A lysine on one strand of the target, an ArsR family transcriptional regulator from Pseudomonadota, offers a binder a positive charge, a long aliphatic stem and an accessible backbone. The starting nanobody gathers around it and extends onto a neighboring helix.

Target sequence: MNTTLTQTQAIDAAIASLDGAFFKALCEPPRVAVLKRVMQLGRADITEIAAELPQERSVVSRHLQVLLEAGIVRASKIGRQVFYEVDGPAIIQRLEAILHHTRMCCRG

Starting nanobody: QVQLQESGGGLVQPGGSLRLSCAASGFNFGRYIMSWVRQAPEKGLEWVSTINADGNDTYYKDSVKGRFTVSRDNAKNTLYLQMNSLKPEDAAQYYCARQGAGGYYDDESDYDLRGQGTQVTVSS

Folding the sequences together gives this model.
Amino acid sequence: MNTTLTQTQAIDAAIASLDGAFFKALCEPPRVAVLKRVMQLGRADITEIAAELPQERSVVSRHLQVLLEAGIVRASKIGRQVFYEVDGPAIIQRLEAILHHTRMCCRG
Amino acid sequence: QVQLQESGGGLVQPGGSLRLSCAASGFNFGRYIMSWVRQAPEKGLEWVSTINADGNDTYYKDSVKGRFTVSRDNAKNTLYLQMNSLKPEDAAQYYCARQGAGGYYDDESDYDLRGQGTQVTVSS
């Protein structure tokens, strides 16, 4: 959209871009520990991810689902196994949207 | 509200074709591995097909391979199953299912969301 947004429209867009699912996914230390394991391993199944975590596998699974829904990780089925990895492009896209809309509503 | 809703079932003759659809809402559909499963009377739930989140990789039960094609349209939040050369043994209630996170062995079981199903009947 090349037309200028009203200040109210820009504020509404900026608030919408701060959708809580993304930030909520990153606010819990046990879930960040799961994310760190995924980052360390690159691409891994749940057995590899959970192997060095104190949480039970079912808890790790629930954290992975929150990260998946939020667009922070992605899953692939290869053969009979499911693998997880960080979804860097999706994270970057979210952050760029936040930055863009913040600049539109809130010029210094 | 998180929801899956199947449609497209019906009555067909042996050798006929049907295309099933599954509409997803309330969750980020394009991030999930999705499956089709089916249940015939007095039988347990049987895995039919699985498709990766991006649609690039598909997997089939041996008895349907070559006859069924799973696909998805992530822009429309819809999963499809094209069923060709239908046999009486394919008659069942068909469900689309969302893969739960964390399964490394997922071809038969740990779905965390399933629709109400659509009936496929094959008359002789």

Numbering runs sequentially along each chain, without an antibody scheme, which makes that lysine K77. The binder's CDR2 meets it, CDR1 covers target L68 and E69, and CDR3 reaches target S61, R80 and Y84. All structures and binding effects here come from computation, and none has been measured. Each trial alters the incumbent, the best design so far.

## Trial 1: I33R

What does I33R do in CDR1, where the isoleucine rests against target A75, S76, K77 and V82?

The variant is expected to be a much weaker binder, and it is dropped. No reliable placement on the target emerges. Arginine is probably too long for this spot, and its charge may repel target K77.

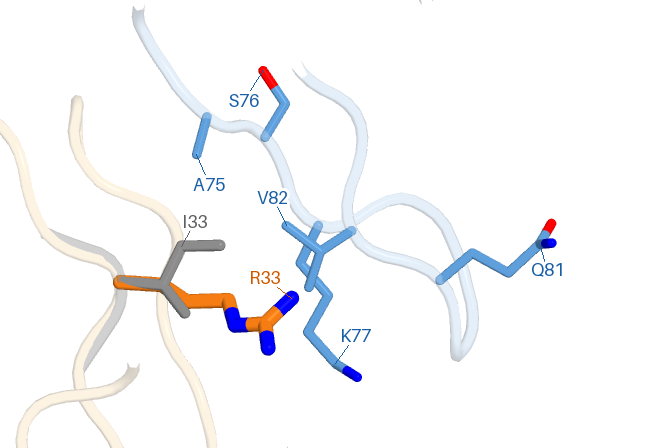
I33R is laid onto the earlier design's pose near target A75, K77 and V82, with the old side chain gray, the new one orange and target residues blue. Here and below, any dashes link polar atoms that lie close in one sampled model; the text counts only contacts that most of the models share.

## Trial 2: Y32R

Binder Y32 in CDR1 leans on target L68 and hydrogen-bonds to E69. How does Y32R fare?

It underperforms badly in silico and is set aside, with its binding geometry uncertain. Although arginine could pair with a glutamate, it likely cannot replace the ring's fit against the leucine.

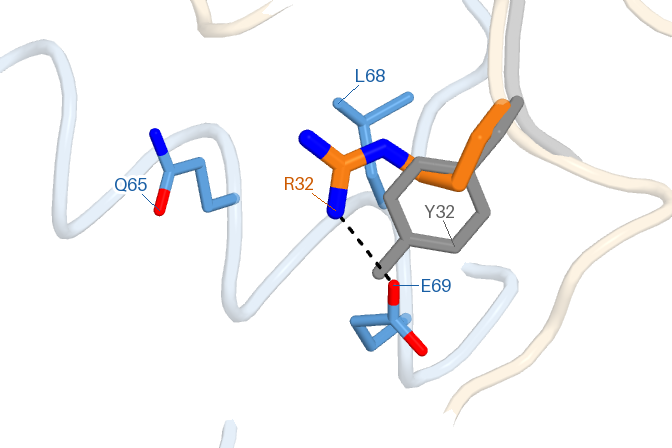
Y32R is shown with target Q65, L68 and E69.

## Trial 3: N52L

In CDR2, N52 touches target S76 and K77 and hydrogen-bonds to the K77 backbone. What follows from N52L?

The modelled interaction gets far weaker, so asparagine stays. There is no dependable structure to inspect, but leucine's side chain cannot form that hydrogen bond, a plausible cause.

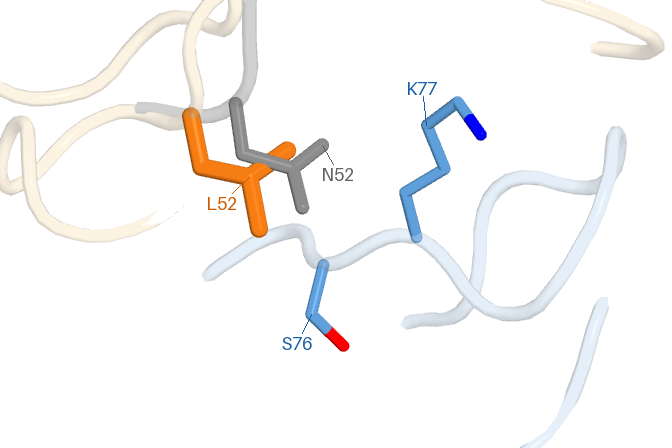
N52L appears beside target S76 and K77.

## Trial 4: N52T

What if N52T puts a small polar residue at that same contact with target S76 and K77?

This too is computed to be highly unfavorable and is discarded. The complex is again poorly defined. Threonine can form hydrogen bonds, but its hydroxyl may fall short of the backbone that the amide reaches.

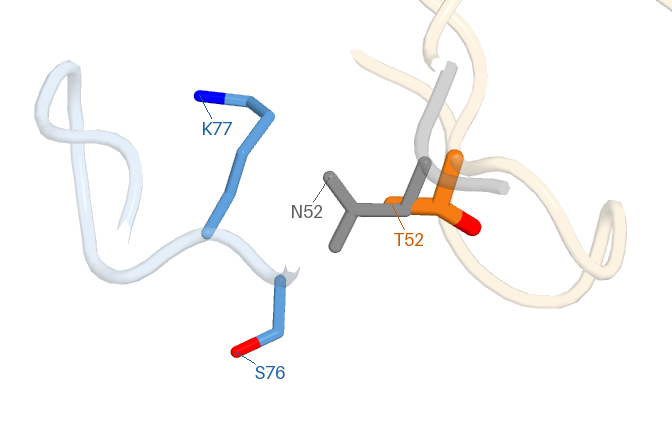
N52T is drawn with target S76 and K77.

## Trial 5: Y59D

Binder Y59, also in CDR2, lies along target K77 and hydrogen-bonds to its backbone. What comes of Y59D?

The variant outperforms the start in silico and becomes the incumbent. D59 forms a salt bridge with target R80, which binder W47 now touches, while binder D57 pairs with target K77. Some packing by binder R31, I33 and N52 is lost. Matching acids to this basic patch seems to outweigh that cost.

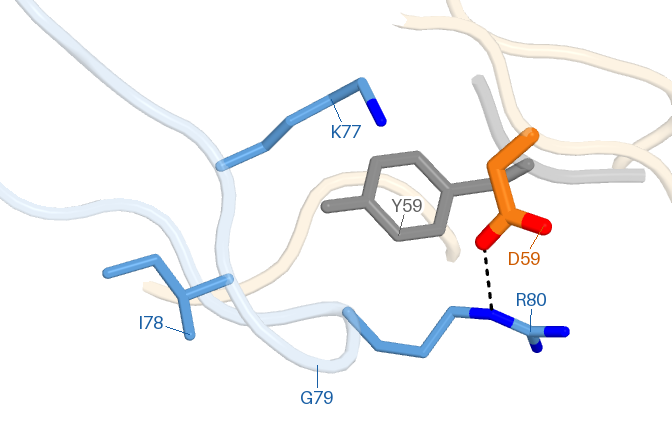
Y59D is shown along target K77, I78, G79 and R80.

## Trial 6: I33Q and Y104Q

Binder I33 now contacts target A75, S76 and V82, and Y104 in CDR3 contacts target R80 and Q81. How do I33Q and Y104Q do together?

A far weaker binder is expected, and neither substitution is kept. The nanobody cannot be placed with confidence. Losing hydrophobic packing at position 33 may be responsible, but the two effects cannot be separated.

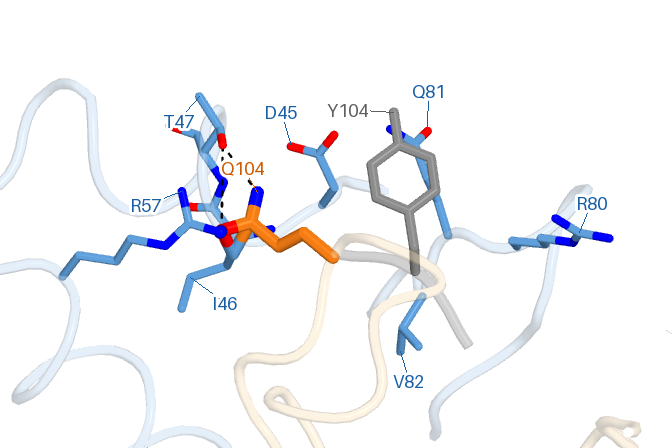
Y104Q appears among target I46, R57, R80 and Q81.

## Trial 7: G102L and Y104D

In CDR3, the G102 backbone hydrogen-bonds to target Y84, and Y104 sits against target R80 and Q81. What happens with G102L plus Y104D?

The modelled interaction gets stronger, and both are carried forward. L102 only grazes target I46, R57 and S61, and D104 has no lasting partner. Binder G103 and Y105 lose backbone bonds to the target, while binder R31 regains contact with target L68, and binder I33 and N52 engage target K77 more fully. The loop may have resettled, though neither substitution can be credited alone.

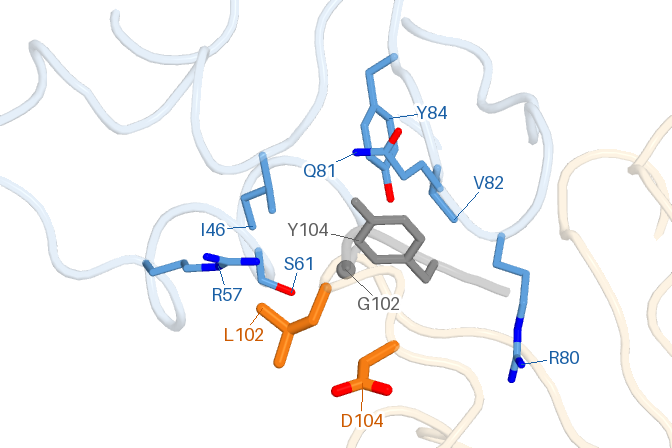
G102L and Y104D are drawn with target I46, R57, S61, R80 and Y84.

## Trial 8: F27R and I33Y

In CDR1, F27 brushes target E69, while I33 lies on target A75, S76, K77 and V82. What do F27R and I33Y bring?

The pair is computed to be strongly unfavorable and is rejected. No trustworthy arrangement results. Tyrosine might crowd the target strand, or losing the phenylalanine might unsettle CDR1.

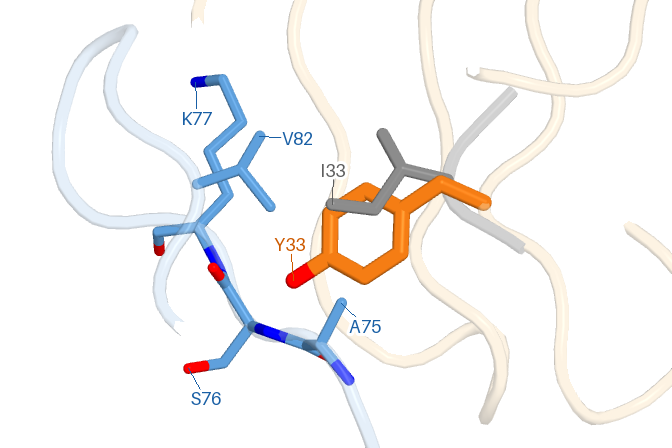
I33Y is shown against target A75, S76, K77 and V82.

## Trial 9: Y105I

Binder Y105 in CDR3 rests on target R80. What is the effect of Y105I?

Predicted binding is about the same, so the incumbent stands. Isoleucine touches target K77 and V82 as well as R80, yet the wider contact brings no evident benefit. Either side chain apparently supplies adequate packing.

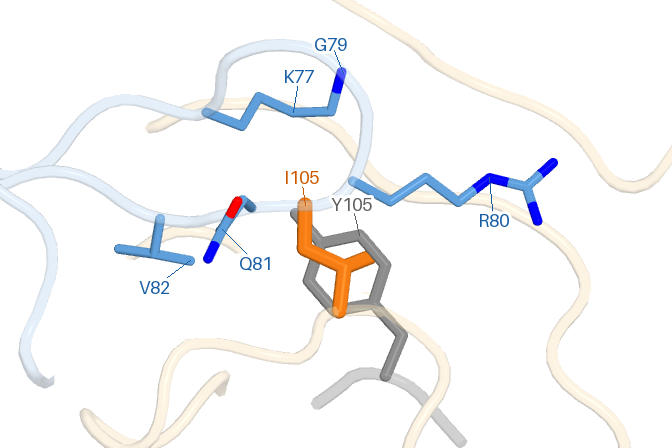
Y105I appears near target K77, R80 and V82.

## Trial 10: Q99H

Q99 in CDR3 makes only glancing contact with target Q65 and V82. How does Q99H compare?

It underperforms the incumbent by a wide margin in silico and is dropped. Histidine makes no persistent contact with the target. The contacts do not explain so large a loss.

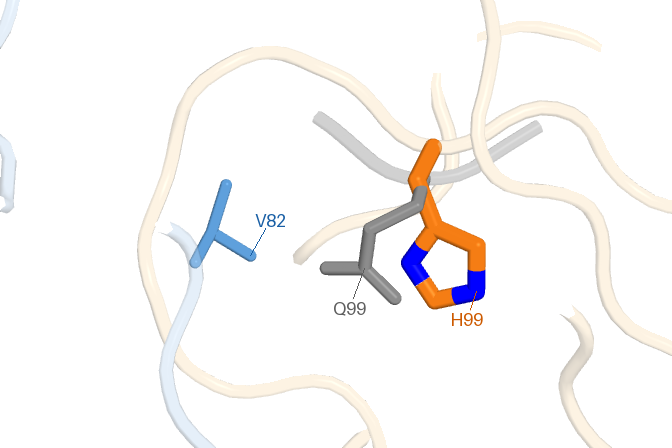
Q99H is drawn beside target V82.

## Trial 11: R31M and A101L

R31 in CDR1 hydrogen-bonds to the backbone of target L68 and V73, presses on L68 and G71, and forms a salt bridge with D87. Binder A101 touches target S61 and Y84. Where do R31M and A101L lead?

The modelled interaction gets much weaker, and both are discarded. M31 touches target L68 and R74 without arginine's polar bonds. L101 meets target Q65 and Y84, its backbone bonding to the latter, while binder N52 and D112 lose hydrogen bonds. The lost polar contacts may matter, but either substitution could be responsible.

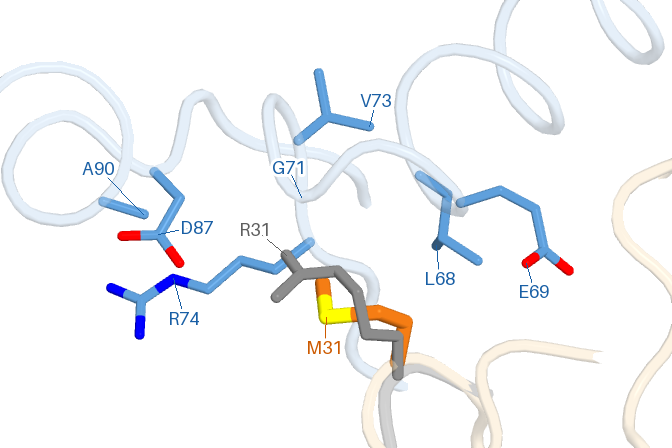
R31M is shown with target L68, V73, R74 and D87.

## Trial 12: R31Y

What about R31Y alone, replacing the arginine that engages target L68, G71, V73 and D87?

The substitution is computed to be roughly neutral, and arginine is retained. Y31 lies across target L68, E69 and G71, and binder N28 gains contacts with E69. These additions plausibly offset the missing salt bridge and backbone bonds.

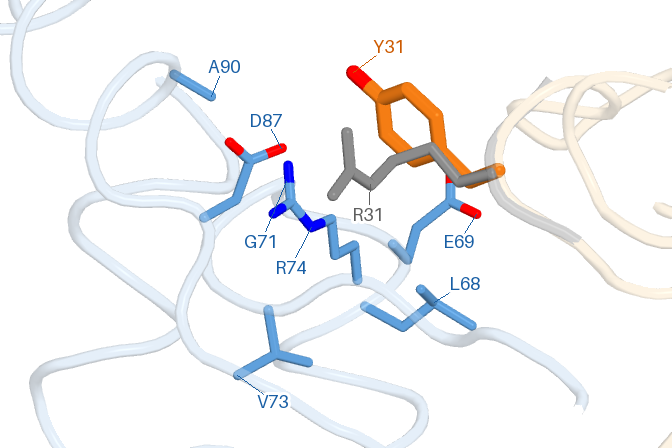
R31Y appears with target L68, E69, G71 and D87.

## Trial 13: D59A

In the incumbent, binder D59 only skims target K77, G79 and R80. What does D59A do?

The variant is expected to be a weaker binder, so aspartate stays. Alanine holds no stable contact, and binder T50 leaves target K77, although binder Q99 and D104 gain bonds to target K77 and R57, respectively. An acid near this basic patch may help even without a fixed salt bridge.

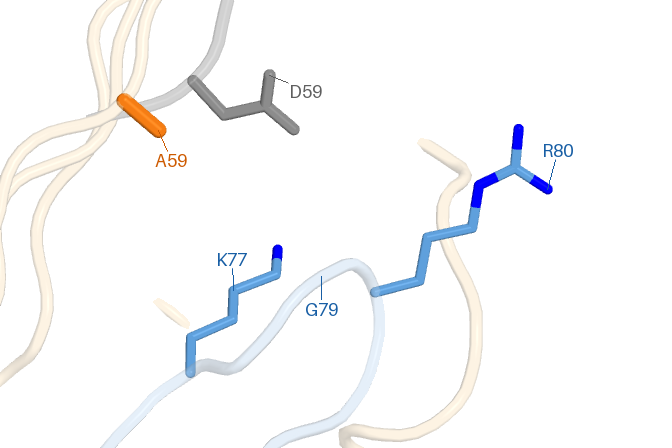
D59A is drawn near target K77, G79 and R80.

## Trial 14: N52Q

Binder N52 sits against target K77 and hydrogen-bonds to its backbone. How does N52Q turn out?

It outperforms the incumbent in silico and replaces it. Q52 keeps the backbone bond, and binder Q99 now touches and hydrogen-bonds to target K77, while binder I33, T50 and D112 give up some contact. Unlike leucine and threonine, tried in an earlier background, glutamine preserves the amide, which appears to be what this position needs.

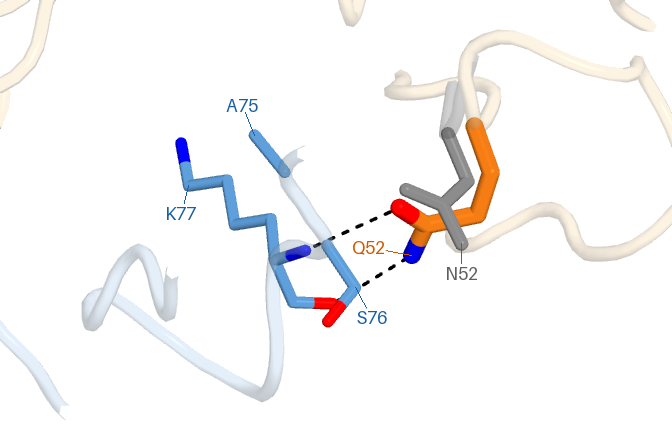
N52Q is shown beside target A75, S76 and K77.

## Trial 15: R31T

Binder R31 still engages target L68, G71, V73 and D87. What results from R31T?

The modelled interaction gets weaker, and the incumbent is unchanged. Threonine keeps only the contact with target L68. It is probably too small to make up for the lost polar bonds through packing, as tyrosine seems to do.

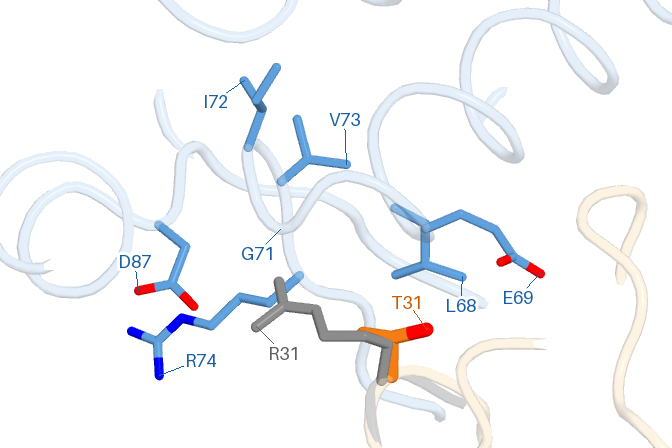
R31T appears with target L68, G71, V73 and D87.

## Trial 16: G103N

G103 in CDR3 hardly reaches target R80. What does G103N change?

The substitution is computed to be favorable and is kept. N103 settles against target Q81, so the gain likely comes from placing a side chain where glycine has none.

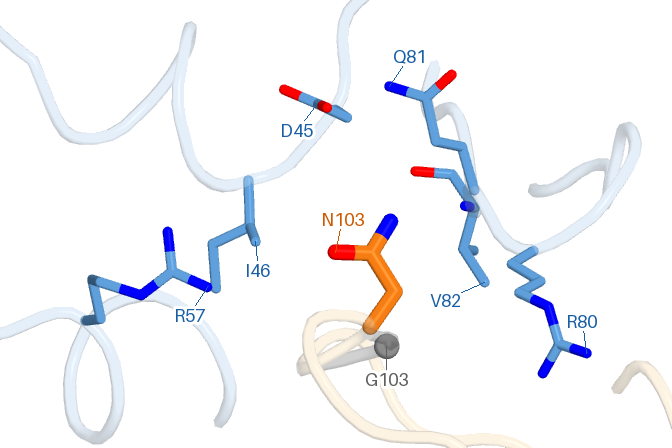
G103N is drawn among target I46, R57, R80 and Q81.

## The resulting design

The best design overall carries N52Q, Y59D, G102L, G103N and Y104D, and is expected to be a far stronger binder than the start, with a confidently modelled interface.

Its sequence: QVQLQESGGGLVQPGGSLRLSCAASGFNFGRYIMSWVRQAPEKGLEWVSTIQADGNDTDYKDSVKGRFTVSRDNAKNTLYLQMNSLKPEDAAQYYCARQGALNDYDDESDYDLRGQGTQVTVSS

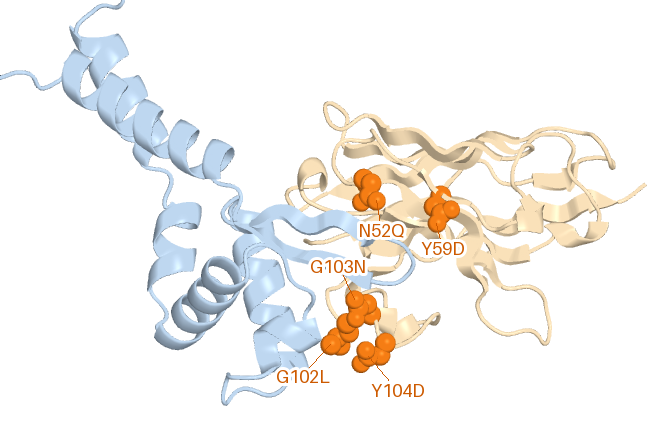
The whole final complex shows the target in pale blue and the binder in pale orange, with side chains that differ from the start as orange spheres.

## What does this target want from a binder?

Around target K77, the predictions favor a compact hydrophobic isoleucine at binder position 33, an amide at 52 to bond with the backbone, and glutamine at 99. Near target L68 and E69, they favor tyrosine at binder position 32 and a large side chain at 31, either arginine for polar bonds or tyrosine for broad packing.

They also favor acids facing the target's arginines. In the final model, binder D104 pairs with target R57 and binder D106 with target R80, while binder D59 seems to help without close contact. In CDR3, A101, L102 and N103 add packing across target S61, Y84, R57 and Q81.

The predictions argue against arginine at binder position 32 or 33, leucine or threonine at 52, histidine at 99, threonine at 31 and alanine at 59. Glutamine and tyrosine at 33 are suspect too, though each is tested only alongside another substitution.